# Nanobody mutations at the interface with a DUF4170 protein

The target is a DUF4170 domain-containing protein from Pseudomonadota.

Target sequence: MSKSTSSPESAPQLLHLVFGGELKTLNGHEFREPDSLDVVGIFPDYPSAYAAWKSAAQRSVDNAMMRYFVVPLHRMLDFSQPTTAAT

Starting nanobody, numbered sequentially along the chain: QVQLVESGGGSVQAGGSLRLSCAASGYTSGIDALGWFRQAPGKEREGVAALRVLGGSTYYADSVKGRFTVSLDNAKNTVYLQMNSLKPEDTALYYCAALVPDEEEDFIGPDKTYWGQGTQVTVSA

Predicted structure:
């Protein structure tokens, strides 16, 4: 029995950014070369971003300091909240 | 759910050796990385050594290179830290940490960090 992976019927895009790089230390979020980050891409939903994140993490296993992140960009682009000063 | 249990800490004189162990359990997916951190009183926690489970690449802080060795017993999901030529500066609470992938979305991200309770290492001059 196949599960239909629904195309979003009017659902909003849930953009996620996947990026990474070599950390300076194990306990921080500072990158050794912040001008040379690996920007994997922007993806239309979390499942596709997770798959890309996992692929990037797997191809970098030869460097113990490489770290990849998923950032929910759609939350930063959410303009549905009007400001209280609007009128 | 994910549990990390450290053992092997204790007191030793400078020049001595200790072997720390950390057994991992309670994860539903594989572990991406295992590592050791330490924190001395009044200092920030410092990453000491780490190992990527797939591929086996390692990291060592400069202060411990050549003296400490991280290794993994994959069958037991246990990571070890062999500490040789110990110095008083190595005195700290040592924590095991694990990166465990989790497909459930939250604001932290897919590679979750889990910590043990720590084991004390004291090196006397």
């Amino acid at each position: 029995m196949s599960k239909s992976t629904s195309s979003p019927e009017s659902a909003p895009q849930l953009l996620h950014l996947v990026f990474g790089g070599e950390l300076k230390t194990l306990n921080g979020h500072e990158f050794r070369e912040p001008d040379s980050l690996d920007v994997v891409g922007i993806f239309p939903d979390y499942p596709s971003a997770y798959a890309a994140w996992k692929s990037a993490a797997q191809r970098s296993v030869d460097n113990a300091m490489m770290r990849y992140f998923v950032v929910p960009l759609h939350r930063m682009l959410d303009f549905s909240q009007p400001t209280t000063a609007a009128t | 759910q994910v549990q990390l249990v450290e053992s092997g800490g204790g007191s030793v004189q400078a020049g001595g050796s200790l072997r720390l162990s950390c057994a991992a359990s309670g994860y539903t997916s594989g572990i991406d990385a295992l590592g050791w951190f330490r924190q001395a009183p009044g200092k920030e926690r410092e990453g000491v050594a780490a190992l990527r489970v797939l591929g086996g690449s390692t990291y060592y802080a400069d202060s411990v290179k050549g003296r400490f060795t991280v290794s993994l017993d994959n069958a037991k999901n246990t990571v070890y830290l062999q500490m040789n030529s110990l110095k008083p500066e190595d005195t700290a609470l040592y924590y095991c940490a694990a990166l465990v992938p989790d497909e459930e979305e939250d604001f932290i991200g897919p590679d979750k960090t889990y910590w043990g309770q720590g084991t004390q290492v004291t090196v006397s001059a």

Every structure and effect described here comes from computational prediction rather than measurement.

## 1. Valine in place of Thr58

Valine in place of Thr58 is predicted to leave the binder about as able to bind the target. Both side chains at this CDR2 position only graze the target's Ala64, so the threonine hydroxyl seems dispensable. The starting design remains the parent.

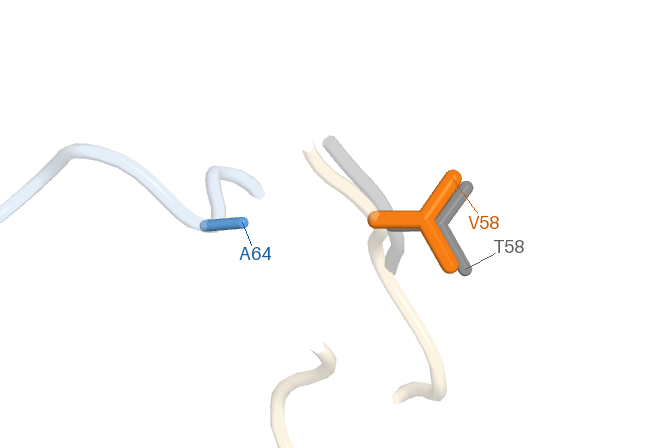
Valine in place of Thr58 near target Ala64, with the old side chain gray, the new one orange and the target's residues blue. Here and below, any dashes link polar atoms that lie close in one sampled model; the text follows the consensus of the predictions, so the two can differ.

## 2. Proline in place of Glu103

I'd call proline in place of Glu103 neutral for predicted binding. Either residue, in CDR3, hydrogen-bonds through its backbone to target Tyr46 and rests against target Tyr50. Neither contact requires a negative charge. The parent is unchanged.

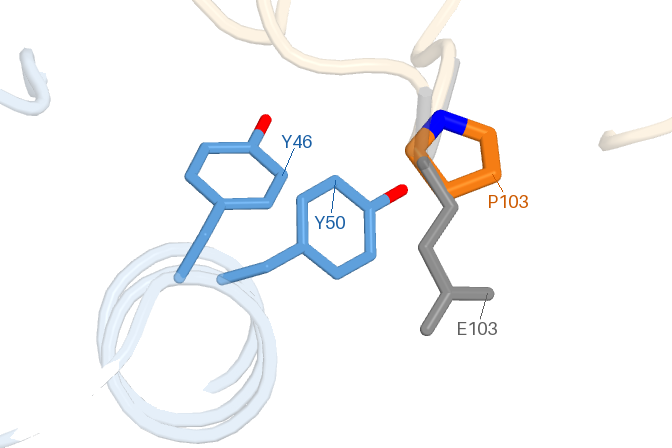
Proline in place of Glu103, with target Tyr46 and Tyr50.

## 3. Methionine in place of Leu54

Methionine in place of Leu54 is likely a wash. Both of these similarly sized hydrophobic side chains pack from CDR2 against the target's Val61. Leucine stays.

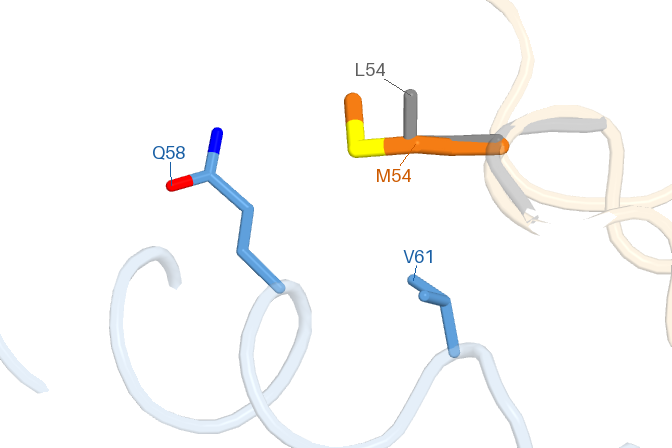
Methionine in place of Leu54, with target Gln58 and Val61.

## 4. Tyrosine in place of Arg52

With tyrosine in place of Arg52, the modelled complex appears far less stable than the parent's. The CDR2 arginine lies against target Ala64 and hydrogen-bonds to the backbone of target Met66. The variant has no reliable pose, but a rigid ring may be unable to reproduce that reach. It is discarded.

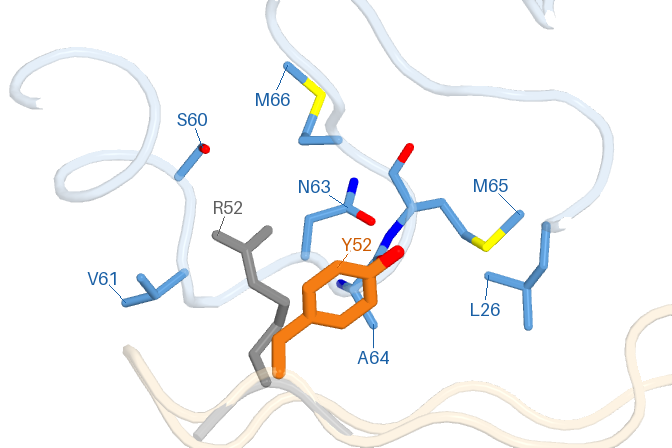
Tyrosine in place of Arg52, overlaid on the parent's pose near target Ala64 and Met66.

## 5. Aspartate in place of Ser57

Aspartate in place of Ser57 shifts predicted binding very unfavorably. This CDR2 serine hydrogen-bonds to the target backbone at Val61 and Ala64 and sits against target Asp62. The variant cannot be placed with confidence. A carboxylate would presumably lose the hydroxyl's donor role and repel Asp62, and serine is retained.

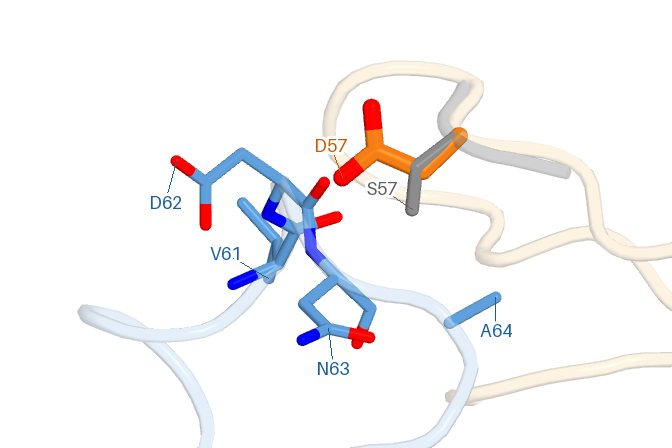
Aspartate in place of Ser57, overlaid on the parent's pose beside target Val61 through Ala64.

## 6. Arginine in place of Ser57

Arginine in place of Ser57 is thought to leave the binder much less able to bind, and no dependable pose emerges. Because both charges fare badly, repulsion alone cannot explain this position. Serine's close fit to the target backbone probably requires a small side chain, and it stays.

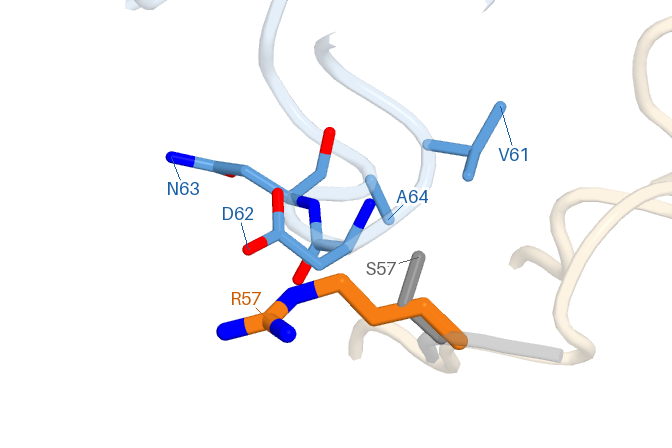
Arginine in place of Ser57, overlaid on the parent's pose beside target Val61 through Ala64.

## 7. Histidine in place of Ser57

I'd call histidine in place of Ser57 a loser for predicted binding. The ring touches target Asp62 and Ala64, but trades serine's two hydrogen bonds for one to the Asp62 backbone, and the pose shifts.

Binder Asp32 gains a salt bridge to target Arg67, and binder Leu54 reaches target Ala57. Meanwhile, binder Phe37, Arg45 and Leu99 lose contacts with target Leu26, Asn27 and Arg67, respectively. Accommodating the ring apparently disturbs distant parts of the interface, and the parent stands.

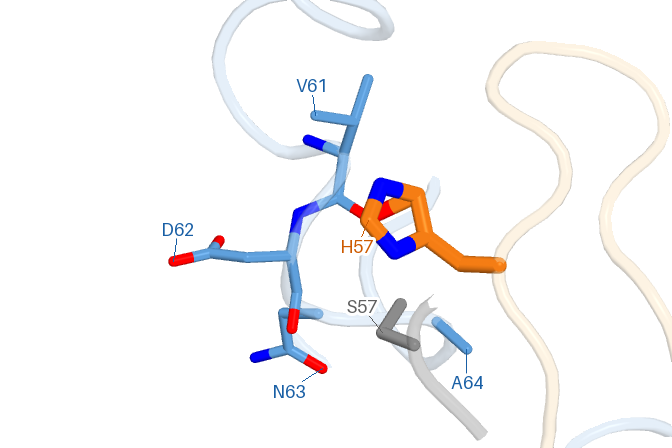
Histidine in place of Ser57, with target Val61 through Ala64.

## 8. Histidine in place of Arg52

Histidine in place of Arg52 is likely a setback. Its pose is uncertain, but this shorter, mostly uncharged side chain may miss arginine's bond to the target's Met66 backbone. It is not adopted.

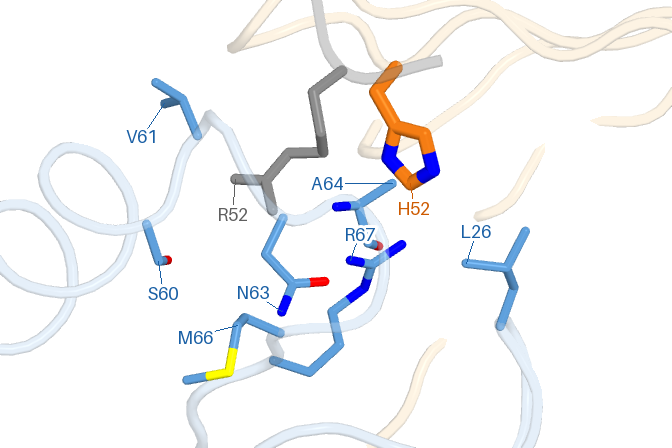
Histidine in place of Arg52, with target residues including Ala64 and Met66.

## 9. Leucine in place of Arg52

Carrying leucine in place of Arg52, the computed complex appears much less stable than the parent's and has no trustworthy pose. Leucine's side chain cannot donate a hydrogen bond, which suggests that hydrophobic packing alone is insufficient here. The parent is kept.

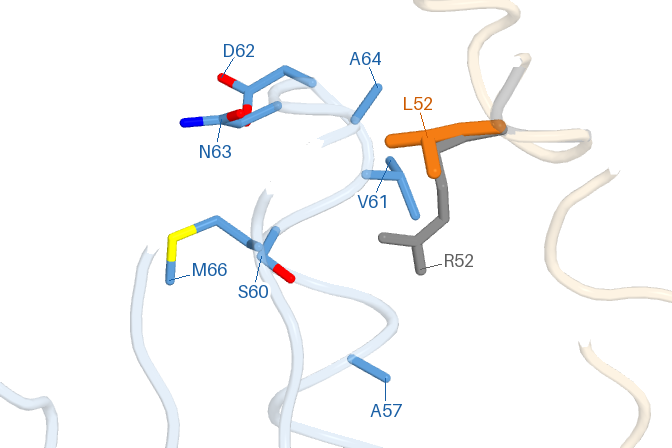
Leucine in place of Arg52, overlaid on the parent's pose near target Val61, Ala64 and Met66.

## 10. Lysine in place of Arg52

Lysine in place of Arg52 shifts predicted binding favorably. It preserves the contacts with target Ala64 and Met66, adds hydrogen bonds to the target backbone at Ser60 and Asn63, and packs against Val61 and Asn63 in the same loop. Lysine is long and positive like arginine, but its compact tip may fit better among the backbone carbonyls. This variant becomes the parent.

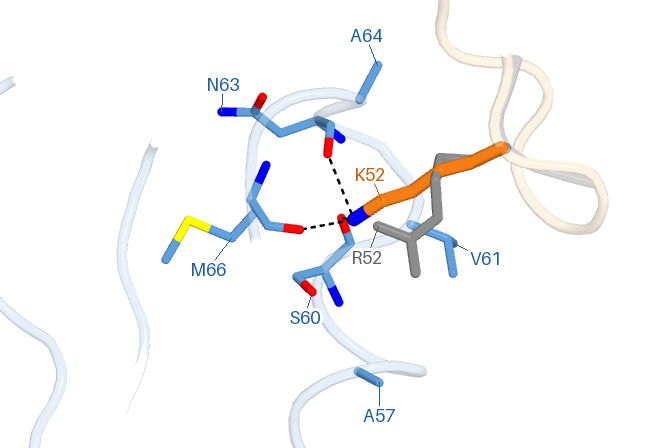
Lysine in place of Arg52, with target Ser60, Val61, Asn63, Ala64 and Met66.

## 11. Glycine in place of Asp106

Glycine in place of Asp106 is thought to leave the binder far better able to bind. The CDR3 aspartate has no consistent target contact, whereas glycine brushes target His16, Tyr46, Val70, Val71 and Pro72. The backbone of binder Glu105 also gains a hydrogen bond to target Arg75.

Such light contacts hardly explain so large a gain. Removing the side chain may let the loop bend and settle closer to the target. Gly106 joins Lys52 in the parent.

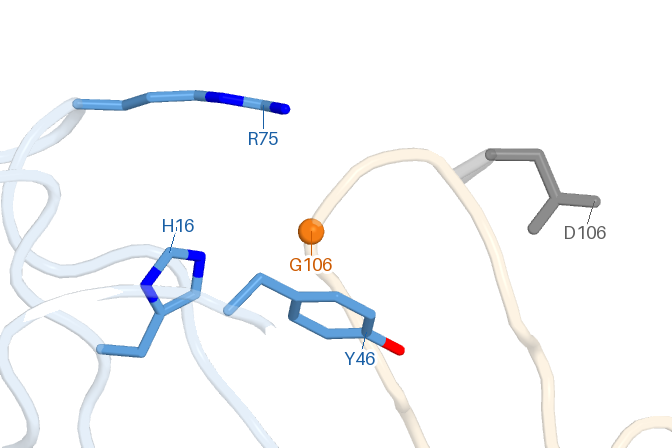
Glycine in place of Asp106, with the previous binder overlaid on the new pose near target His16, Tyr46 and Arg75.

## 12. Tyrosine in place of Ser57

I'd call tyrosine in place of Ser57 a heavy loser for predicted binding. It leans on target Val61 but forfeits both of serine's hydrogen bonds. Its hydroxyl probably sits too far out to substitute, consistent with a need for small size. Serine remains.

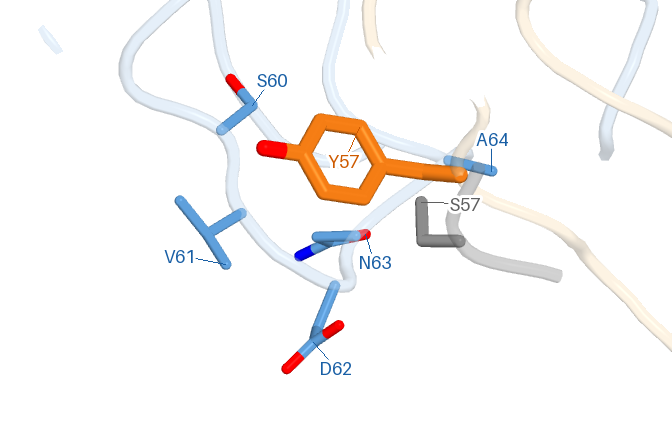
Tyrosine in place of Ser57, with target Ser60 through Ala64.

## 13. Histidine in place of Thr113

Histidine in place of Thr113 is likely a setback. The CDR3 threonine only skims target Asn27, while histidine forms a hydrogen bond to the backbone of target Leu26. The contacts do not explain the decline, and the mutation is dropped.

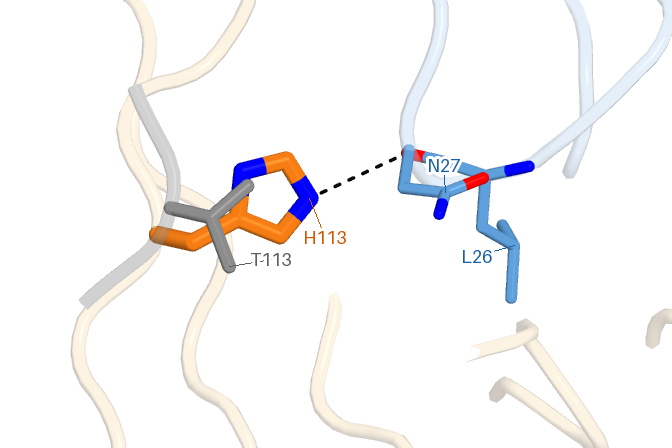
Histidine in place of Thr113, with target Leu26 and Asn27.

## 14. Arginine in place of Ala33

With arginine in place of Ala33, the modelled complex appears more stable than the parent's. The CDR1 alanine scarcely reaches target Arg67. Arginine packs against it and hydrogen-bonds to the target backbone at Leu26 and Ala64, linking two loops. Binder Pro101 and Asp111 also come to rest on Arg67, and the backbone of binder Gly109 bonds to it.

These gains seem to outweigh the closeness of two positive charges and the loss of two pairings: binder Asp32's salt bridge and packing with Arg67, and binder Lys52's bond to target Asn63. Arg33 is carried forward.

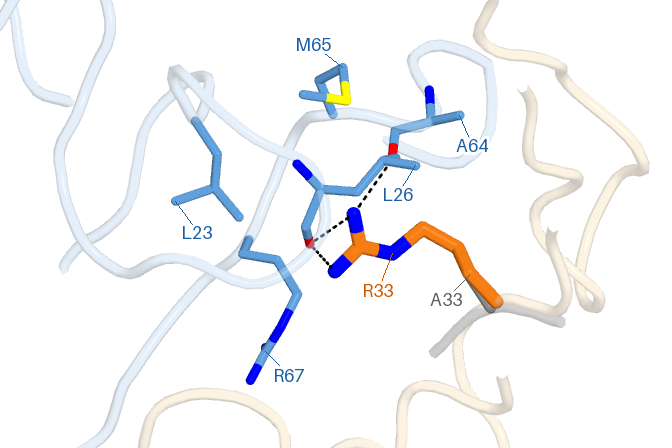
Arginine in place of Ala33, with target Leu26, Ala64 and Arg67.

## 15. Aspartate in place of Gly55

Aspartate in place of Gly55 shifts predicted binding unfavorably. The CDR2 glycine lightly touches target Val61, whereas aspartate brings a negative charge near target Asp62. Binder Leu54 leaves Val61, and binder Ser57 loses both hydrogen bonds. New packing of binder Arg33 on target Ala64 and of Ser57 on target Asn63 does not compensate. Repulsion or lost flexibility may displace the loop, and glycine stays.

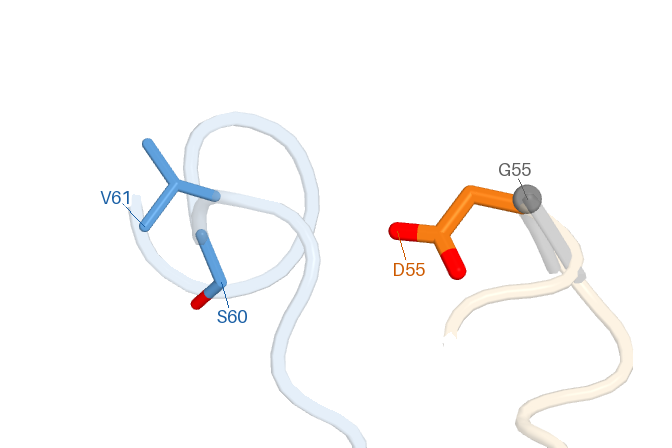
Aspartate in place of Gly55, with target Ser60 and Val61.

## 16. Arginine in place of Gly106

Arginine in place of Gly106 is expected to leave the binder less able to bind. Its backbone bonds to target His16, but glycine's spread of light contacts disappears. Since glycine outperforms both an acidic and a basic residue, small size or flexibility probably matters more than charge. The parent keeps Gly106.

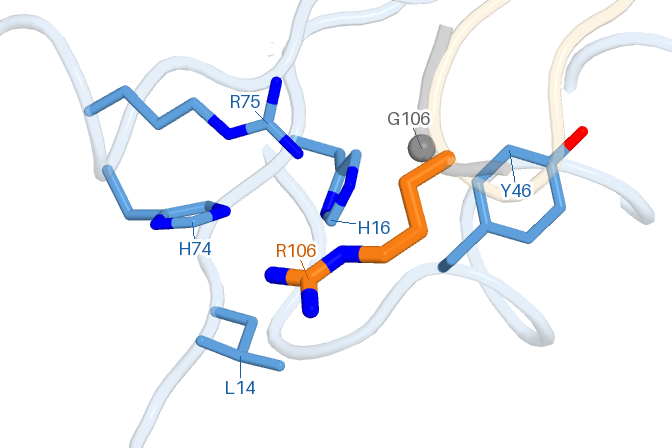
Arginine in place of Gly106, with target His16, Tyr46 and Arg75.

## 17. Threonine in place of Lys52

I'd call threonine in place of Lys52 a loser for predicted binding. It still touches target Ala64, but bonds to the target backbone at Val61 instead of Met66. Binder Asp32 recovers its salt bridge to target Arg67, and the backbone of binder Gly106 bonds to target His16. However, binder Pro101 and Gly109 lose Arg67, and binder Leu99 loses target Leu26. Threonine seems too short to do lysine's job, so lysine stays.

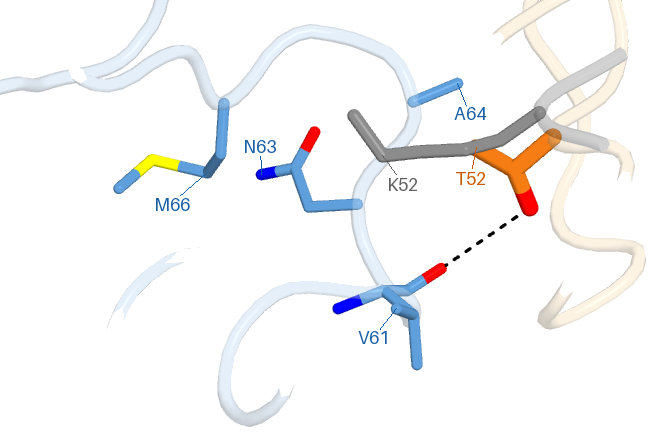
Threonine in place of Lys52, with target Val61, Asn63, Ala64 and Met66.

## The resulting design

The best design carries Arg33, Lys52 and Gly106. It is predicted to bind far better than the starting nanobody, and its interface is modelled with confidence.

Final sequence: QVQLVESGGGSVQAGGSLRLSCAASGYTSGIDRLGWFRQAPGKEREGVAALKVLGGSTYYADSVKGRFTVSLDNAKNTVYLQMNSLKPEDTALYYCAALVPDEEEGFIGPDKTYWGQGTQVTVSA

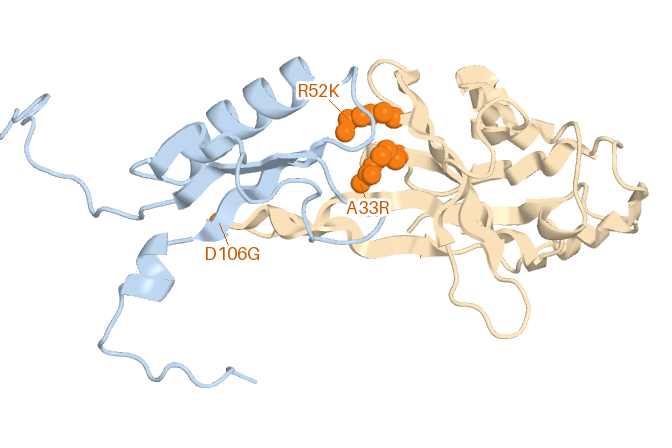
The final complex, with the target pale blue, the binder pale orange and the side chains that differ from the start shown as orange spheres.

## What this target wants from a binder

The predictions favor hydrogen-bond donors that fit the target's exposed backbone from Val61 to Met66. In the binder, this means a long, positive side chain at position 52, preferably lysine, a small serine at 57 and an arginine at 33 that also reaches target Leu26. Glycine is favored at 106.

Packing supports these bonds in the final model. Binder Phe37, Ala50, Tyr59 and Leu99 surround target Leu26, while binder position 54 covers target Val61 and tolerates leucine or methionine. In CDR3, Phe107 meets target Pro72, Ile108 lies against target Tyr50, Trp53 and Val70, and Pro110 touches target His29 and Phe69. Binder Pro101, Gly109 and Asp111 engage target Arg67, with Asp111 supplying a salt bridge.

The predictions disfavor rings or shorter side chains at binder position 52, larger or charged residues at 57, aspartate at 55, aspartate or arginine at 106, and histidine at 113. A new hydrogen bond is not sufficient by itself, since several variants gain one and still lose predicted affinity.